# Mutating a minibinder against a DUF1499 domain-containing protein

The target is a DUF1499 domain-containing protein from Cyanobacteriota.

Target sequence: MAKAVPLPPLPSQGLHLASLLHFSGSRPDNLGVTSGELAPCPSSPNCVSSQSSDLEHKTAPLPIQESPNQAIQRLQEILEAQDNAEIITAEPDYLYAEFTSNIMGFVDDVEFWADTDENVIQVRSASRLGESDLGVNRQRVESIRAKFAPELS

Starting binder sequence: QYEYREPIFDAELPSGNKARVYFRFYKKDDDDDDDDDEYTLFVEADNPNEEDKEIIKLLEELSKEEFGI

Folding the sequences together gives this model.
Amino acid sequence: MAKAVPLPPLPSQGLHLASLLHFSGSRPDNLGVTSGELAPCPSSPNCVSSQSSDLEHKTAPLPIQESPNQAIQRLQEILEAQDNAEIITAEPDYLYAEFTSNIMGFVDDVEFWADTDENVIQVRSASRLGESDLGVNRQRVESIRAKFAPELS
Amino acid sequence: QYEYREPIFDAELPSGNKARVYFRFYKKDDDDDDDDDEYTLFVEADNPNEEDKEIIKLLEELSKEEFGI
């Protein structure tokens, strides 16, 4: 017993560090749809949007093969099944969820909007803090796309 | 020898000092493939005090786990 008390598991250490260093950030004030658009991505690479045109930020929208409201409801079910996601806003044509990283508590803000003019779900996934996300926001959108894809035959 | 650094995030330490976390990737100066693919995560801060150094070490370890390094 000459050694100090054991350190807590890594997730507990990350939560303490996140509290000390404010890794959760603040909820942004540019959420939602304005004039048919989700907010643009900032210059940092830790954001993807289906309404961006540049290669660094661009991602594909999600296809709709049902009513817009049914598509949003199905997305809500997908998000509710994920341990690291919390739905903050749920409307018939719009979802906003916070995704929290497992160890350090970083928060990414993820939005889905049923754009009936284009007949797609527009998506934006962006980190609150940092520069490079090492592809996490793009990977998240692609993972959700795979789960959202309808099963054929 | 060639080094590439990609900043990931910054953190303000309780001392007021700034820690910056980077992903580092570099190519070795010979033909050995194993060494050329090595990459690391590291943390920089200017003139860290002893408390800063402890937080930096923890920050580095947790960041490696967070990002799978």
């Amino acid at each position: 017993m000459a050694k100090a008390v054991p350190l807590p598991p890594l997730p507990s250490q990350g939560l303490h560090l996140a509290s000390l260093l404010h890794f959760s950030g603040s909820r942004p004030d540019n959420l939602g749809v304005t004039s048919g658009e989700l907010a643009p991505c900032p210059s940092s690479p830790n954001c993807v949007s289906s309404q961006s045109s540049d290669l660094e930020h661009k991602t594909a929208p999600l296809p709709i093969q049902e009513s817009p409201n049914q598509a949003i409801q199905r997305l809500q079910e997908i998000l509710e099944a994920q341990d690291n996601a919390e739905i903050i806003t749920a409307e018939p044509d719009y979802l906003y969820a916070e995704f929290t990283s497992n160890i350090m508590g970083f928060v990414d803000d993820v939005e889905f909007w049923a754009d009936t003019d284009e007949n797609v779900i527009q998506v934006r996934s962006a980190s609150r803090l940092g520069e490079s996300d090492l592809g996490v926001n793009r990977q998240r959108v692609e993972s959700i796309r795979a789960k959202f894809a309808p099963e054929l035959s | 020898q060639y080094e590439y650094r990609e900043p990931i995030f910054d953190a303000e330490l309780p001392s007021g000092n700034k820690a910056r976390v980077y992903f580092r990737f570099y190519k070795k100066d010979d033909d050995d493939d194993d060494d050329d693919d090595e990459y690391t995560l590291f943390v920089e801060a200017d003139n860290p005090n002893e408390e800063d150094k402890e937080i930096i070490k923890l920050l580095e370890e947790l960041s490696k786990e967070e990002f799978g390094i």

Every structure and binding outcome described here is computed, not measured.

## Candidate 1

In the p.Leu62Asn + p.Glu65Tyr + p.Glu66Val variant, predicted binding is much weaker than in the starting design, which remains the baseline. All three original helix residues touch target Ile103, and Glu66 hydrogen-bonds to target Ser101 and the backbone of Ile103 and Met104. The variant cannot be placed reliably, perhaps because valine cannot make those bonds and asparagine suits a greasy surface poorly.

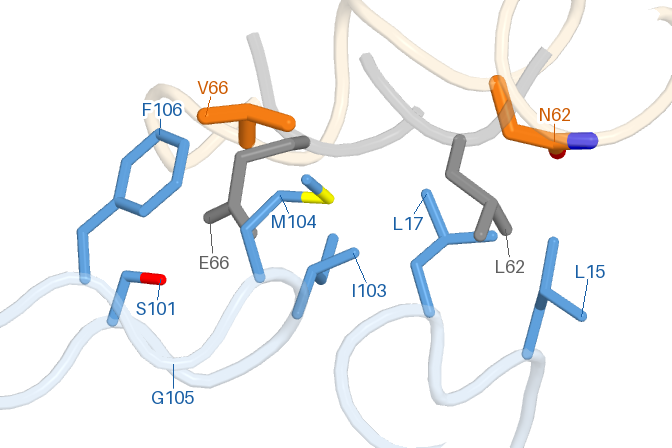
Close-up of p.Glu66Val + p.Leu62Asn, with old side chains gray, new ones orange, and target residues, including Ser101, Ile103 and Met104, blue. Each close-up shows one of several predicted models, with close polar atoms joined by dashes; the text follows the consensus of the predictions, so the two can differ.

## Candidate 2

According to the model, p.Phe9Tyr + p.Ile55Tyr + p.Leu59Trp likely diminishes binding greatly. In the baseline, strand residue Phe9 rests against target Phe23 and Phe106, while helix residues Leu59 and, faintly, Ile55 reach target Leu17. Three larger side chains may crowd this patch, but no dependable pose emerges to confirm it.

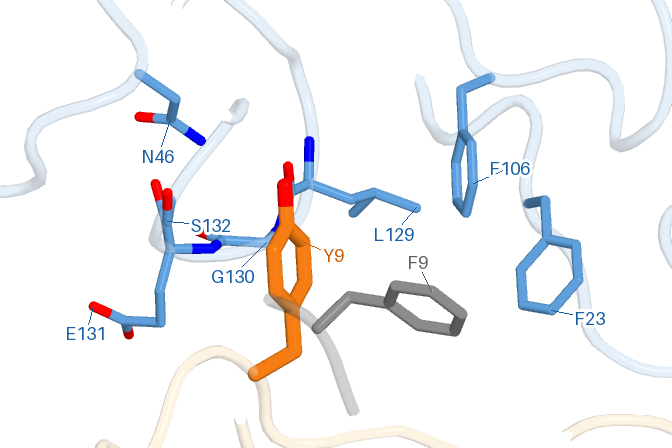
The p.Phe9Tyr mutation, overlaid on the baseline pose, near target Phe23 and Phe106.

## Candidate 3

With p.Glu6Ile introduced, predicted affinity rises, and this becomes the baseline. The first-strand glutamate gives up a hydrogen bond to target Ser132, which isoleucine only grazes, while binder Phe9 gains contact with target Met104. The local contacts do not explain the gain, though isoleucine's preference for strands may contribute.

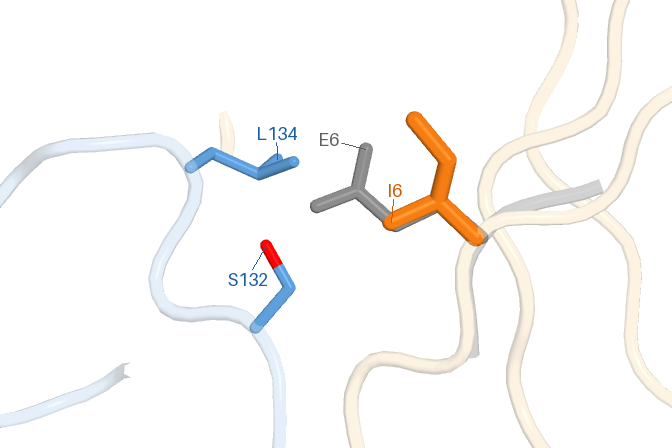
The p.Glu6Ile mutation beside target Ser132 and Leu134.

## Candidate 4

The p.Leu62Trp + p.Ser63Trp + p.Glu66Met variant is predicted to bind far more weakly than the baseline. All three helix positions originally meet target Met104, Ser63 only lightly. No trustworthy complex results: two tryptophans may be too bulky, and methionine cannot reproduce Glu66's hydrogen bonds.

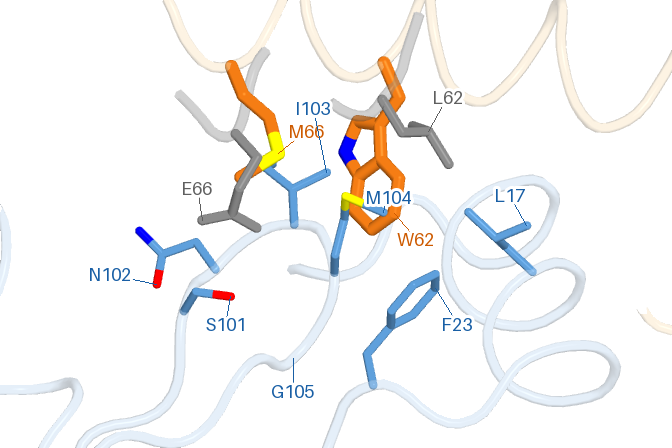
The p.Leu62Trp + p.Glu66Met mutations, overlaid on the baseline pose, near target Ser101, Ile103 and Met104.

## Candidate 5

The model suggests that p.Phe9Asp sharply diminishes binding. The original ring lies among target Phe23, Met104 and Phe106, and the variant has no reliable pose. Burying a charge among these nonpolar side chains is probably costly.

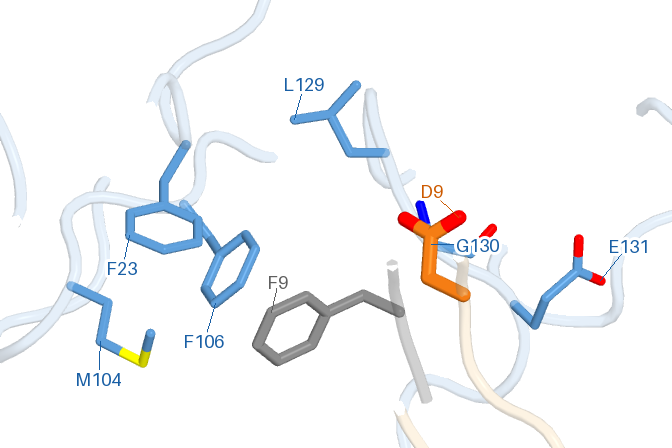
The p.Phe9Asp mutation, overlaid on the baseline pose, among target Phe23, Met104 and Phe106.

## Candidate 6

With p.Pro7Lys in place, computed affinity falls steeply. Binder Pro7 leans on target Glu131 and shares a backbone hydrogen bond with Ser132. With lysine, the binder's placement becomes uncertain. Although lysine could attract that glutamate, proline's rigidity may matter more for aligning the two backbones.

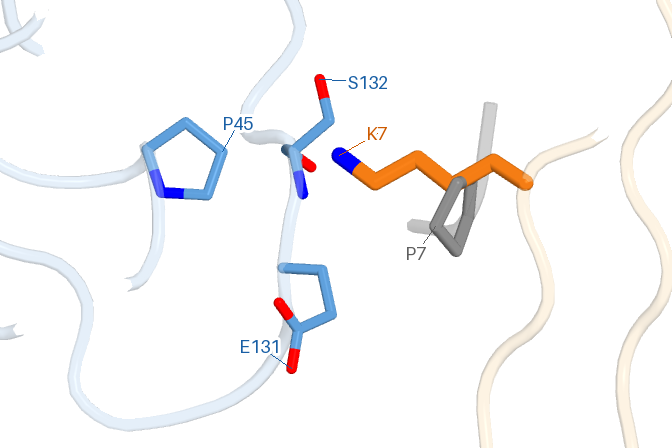
The p.Pro7Lys mutation, overlaid on the baseline pose, near target Glu131 and Ser132.

## Candidate 7

In the p.Phe9Ala variant, modelled binding is much weaker than in the baseline. Alanine removes the ring that meets target Phe23, Met104 and Phe106, and no convincing pose remains. Since alanine adds no charge, this site apparently needs nonpolar bulk.

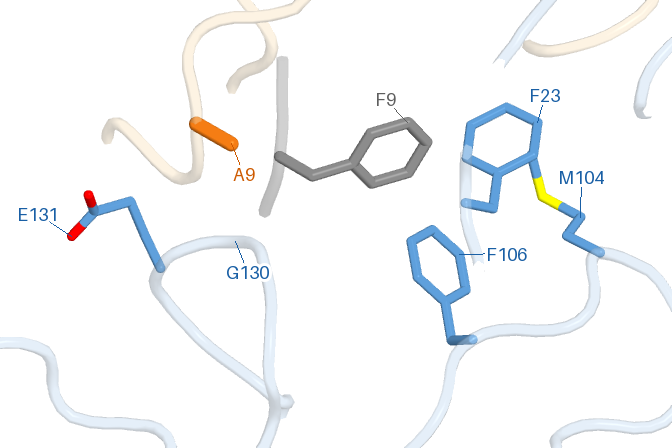
The p.Phe9Ala mutation, overlaid on the baseline pose, among target Phe23, Met104 and Phe106.

## Candidate 8

By the model's account, p.Phe9Met + p.Lys18Ile + p.Ser63Phe likely enhances binding, and all three are carried forward. Flexible, nonpolar Met9 keeps target Phe23 and Phe106, loses Met104, and adds Val5 and Gly130. On the helix, Phe63 covers target Met104 and Phe106, where serine merely brushed Met104. Second-strand Ile18 only skims target Ala4.

The binder also shifts, and its Asp10 gains a backbone hydrogen bond with target Val5. Fuller hydrophobic packing plausibly helps, but no single mutation can take the credit.

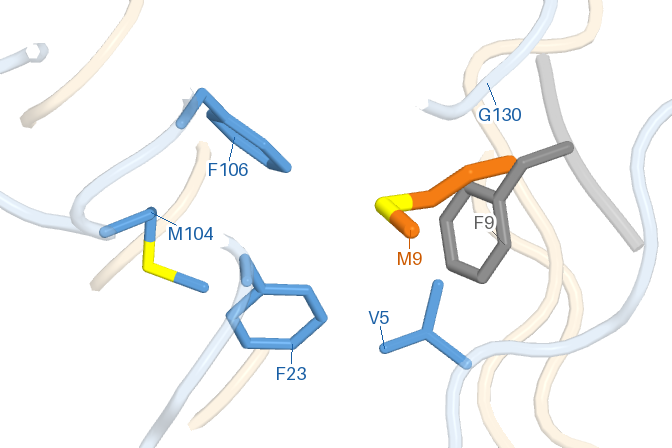
The p.Phe9Met mutation among target Val5, Phe23, Phe106 and Gly130.

## Candidate 9

With p.Asp34Glu + p.Leu58Thr + p.Phe67Tyr introduced, predicted affinity holds about steady, so the baseline stays. Loop position 34 has no lasting target contact either way, while helix positions 58 and 67 keep target Leu17 and Leu134, respectively. The binder repositions, gaining contacts with target Phe23 and Leu129 but losing others with Ala4 and Val5, changes that may cancel.

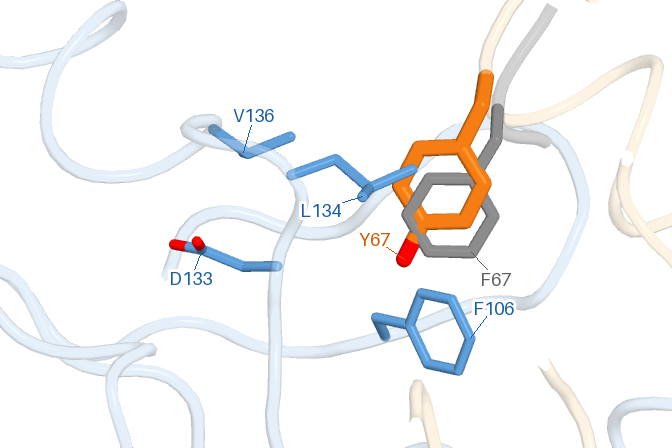
The p.Phe67Tyr mutation near target Phe106, Leu134 and Val136.

## Candidate 10

The p.Phe63Glu variant is expected to bind far more weakly than the baseline. Phenylalanine covers target Met104 and Phe106, whereas glutamate finds no stable partner and the pose moves. This hydrophobic patch appears to reward a nonpolar cover and tolerate a carboxylate poorly.

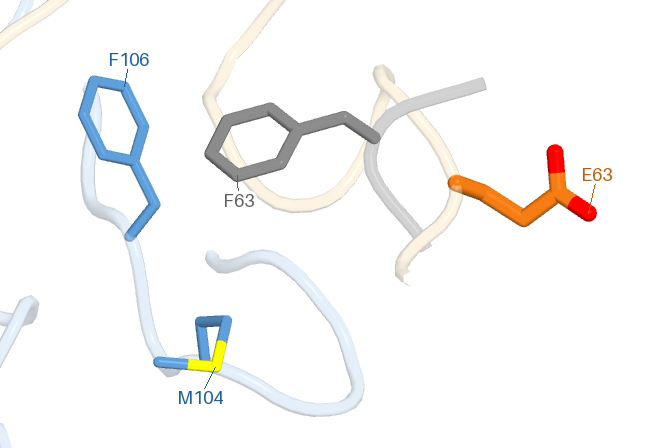
The p.Phe63Glu mutation beside target Met104 and Phe106.

## Candidate 11

The model indicates that p.Ala11Ile + p.Phe23Tyr + p.Phe67Tyr likely enhances binding, making this the new baseline. On the first strand, Ile11 keeps alanine's contact with target Leu7 and also reaches target Phe23. Both new tyrosines touch target Leu134, as the phenylalanines did. Binder Ile55 and Leu58 leave target Leu17 for Leu7 and Leu10, respectively. Isoleucine's longer reach may help, though this candidate does not isolate it.

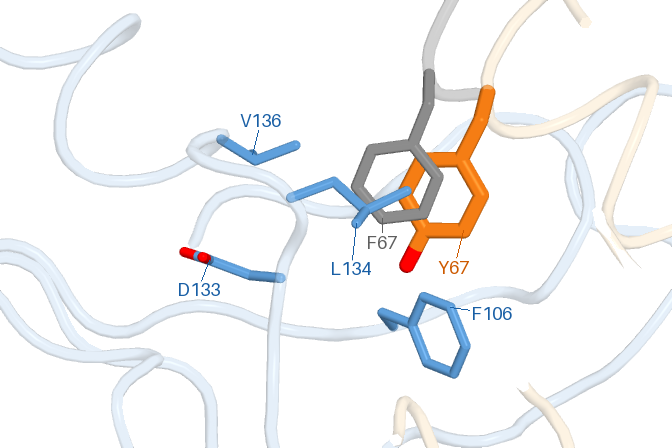
The p.Phe67Tyr mutation with target Phe106, Asp133 and Leu134.

## Candidate 12

With p.Ile8Lys + p.Leu58Met + p.Glu65Gln introduced, modelled affinity falls. Strand position 8 retains its backbone bond to target Glu131 but trades Leu134 for Phe106. On the helix, Met58 loses target Leu10, and Gln65 scarcely reaches target Ile103. Several small packing losses may add up.

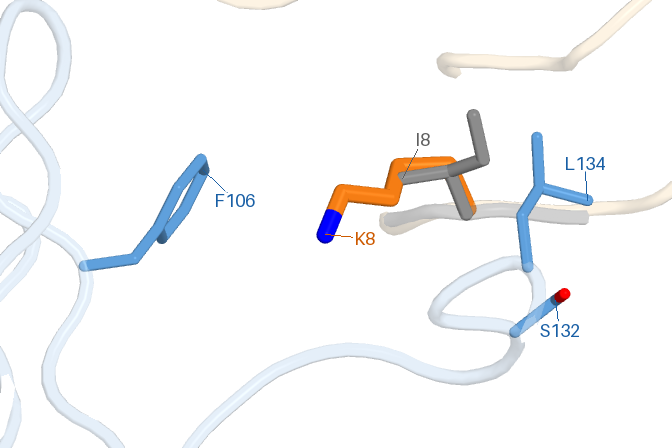
The p.Ile8Lys mutation near target Phe106, Ser132 and Leu134.

## Candidate 13

In the p.Leu59Glu + p.Leu62Met + p.Glu66Phe variant, predicted binding is far weaker than in the baseline. Originally, Leu59 contacts target Leu7, Leu62 contacts target Leu21 and Ile103, and Glu66 supplies hydrogen bonds. The variant lacks a credible pose, possibly because it puts charge against a leucine while also removing that polar anchor.

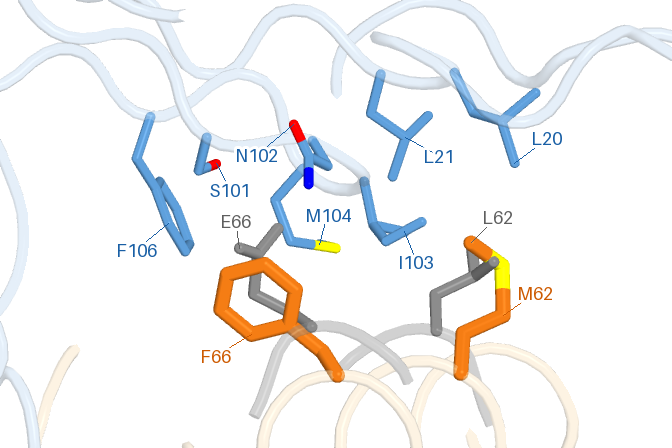
The p.Glu66Phe + p.Leu62Met mutations, overlaid on the baseline pose, near target Leu21, Ser101 and Ile103.

## Candidate 14

Judging by the model, p.Met9Phe + p.Phe63Val + p.Glu66His likely diminishes binding severely. Of methionine's target partners, Phe9 retains only Phe106. The smaller Val63 holds target Met104 but loses Phe106, and His66 touches both without glutamate's hydrogen bonds. Thinner packing and the lost bonds may share the blame.

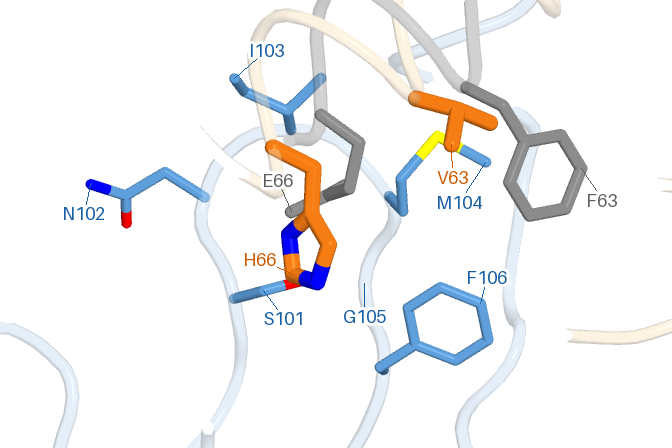
The p.Glu66His + p.Phe63Val mutations near target Ser101, Met104 and Phe106.

## Candidate 15

With p.Asp10Ser in place, computed affinity drops. Strand residue Asp10 sits against target Ala4 and bonds to the backbone of Val5; serine maintains neither contact. The binder's helix also loses target Leu7 and Leu10. Serine has the same backbone groups, so aspartate may act indirectly, by steadying the target's N-terminal segment.

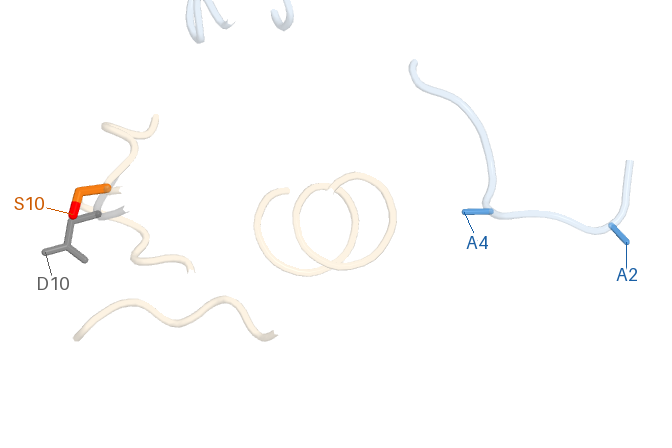
The p.Asp10Ser mutation beside target Ala2 and Ala4.

## Candidate 16

The p.Ile11Ala variant is predicted to bind more weakly than the baseline. Alanine loses isoleucine's contacts with target Leu7 and Phe23, and binder Met9 parts from target Val5. This reversion isolates one mutation from candidate 11 and supports a contribution from Ile11, probably through its greater bulk.

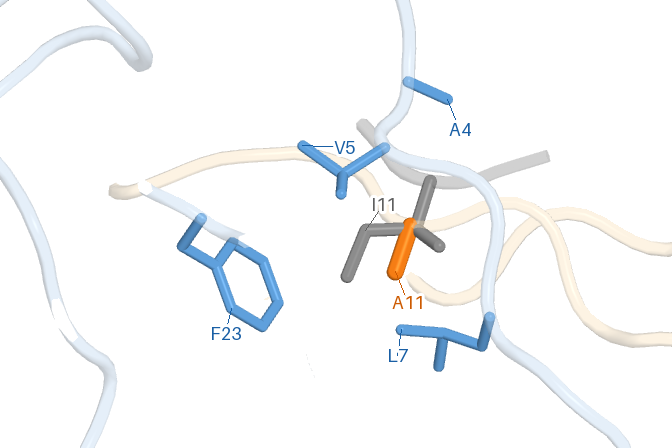
The p.Ile11Ala mutation near target Val5, Leu7 and Phe23.

## Candidate 17

According to the model, p.Asp10Ile + p.Ile11Leu + p.Phe63Met likely diminishes binding. Ile10 loses target Ala4 and Val5, Leu11 keeps target Phe23 but not Leu7, and Met63 preserves phenylalanine's partners. The pose shifts, and binder Glu12 loses its backbone bond to target Val5. A looser hold on the target's N-terminal segment is a plausible cause.

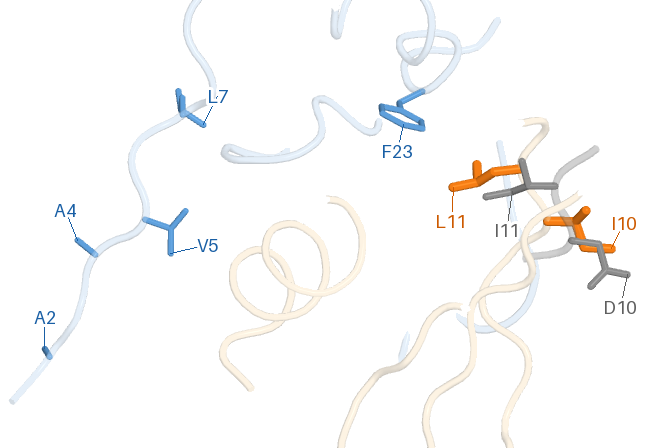
The p.Ile11Leu + p.Asp10Ile mutations near target Ala4, Val5, Leu7 and Phe23.

## The resulting design

Candidate 11 is the best overall, with a confidently modelled interface and far better predicted binding than the start. It carries p.Glu6Ile + p.Phe9Met + p.Ala11Ile + p.Lys18Ile + p.Phe23Tyr + p.Ser63Phe + p.Phe67Tyr.

Final binder sequence: QYEYRIPIMDIELPSGNIARVYYRFYKKDDDDDDDDDEYTLFVEADNPNEEDKEIIKLLEELFKEEYGI

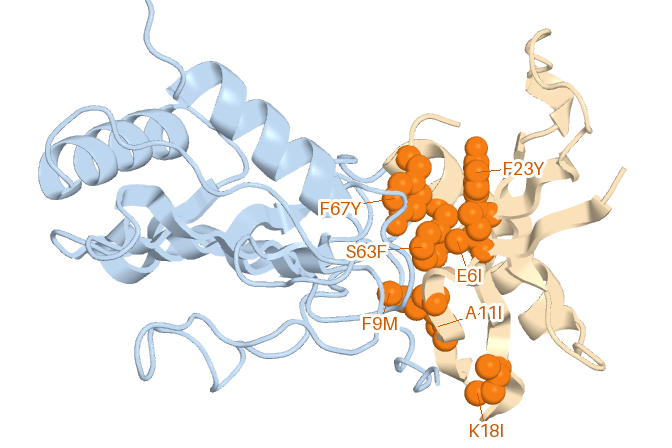
The final complex, with the target pale blue, the binder pale orange, and side chains that differ from the start as orange spheres.

## What this target wants

The predictions favor a first strand that forms backbone hydrogen bonds with two target segments: binder Pro7 and Ile8 with Ser132 and Glu131, and binder Asp10 and Glu12 with the stretch from Val5 to Leu7. Single mutations support keeping Ile6, Pro7 and Asp10. Positions 9 and 11 do best with substantial nonpolar side chains, here methionine and isoleucine, against target Phe23 and nearby residues.

On the helix, they favor phenylalanine at 63 over target Met104 and Phe106, aliphatic residues at 55, 58, 59 and 62, and a glutamate at 66 that bonds to target Ser101 and the adjoining loop backbone. Every candidate replacing Glu66 fares much worse, although each also carries other mutations. Aromatic rings at binder positions 23 and 67 meet target Leu134, with no isolated evidence for tyrosine over phenylalanine.

The predictions argue against acidic residues at 9 or 63, alanine at 9 or 11, lysine at 7, and adding several large aromatics to the helix at once.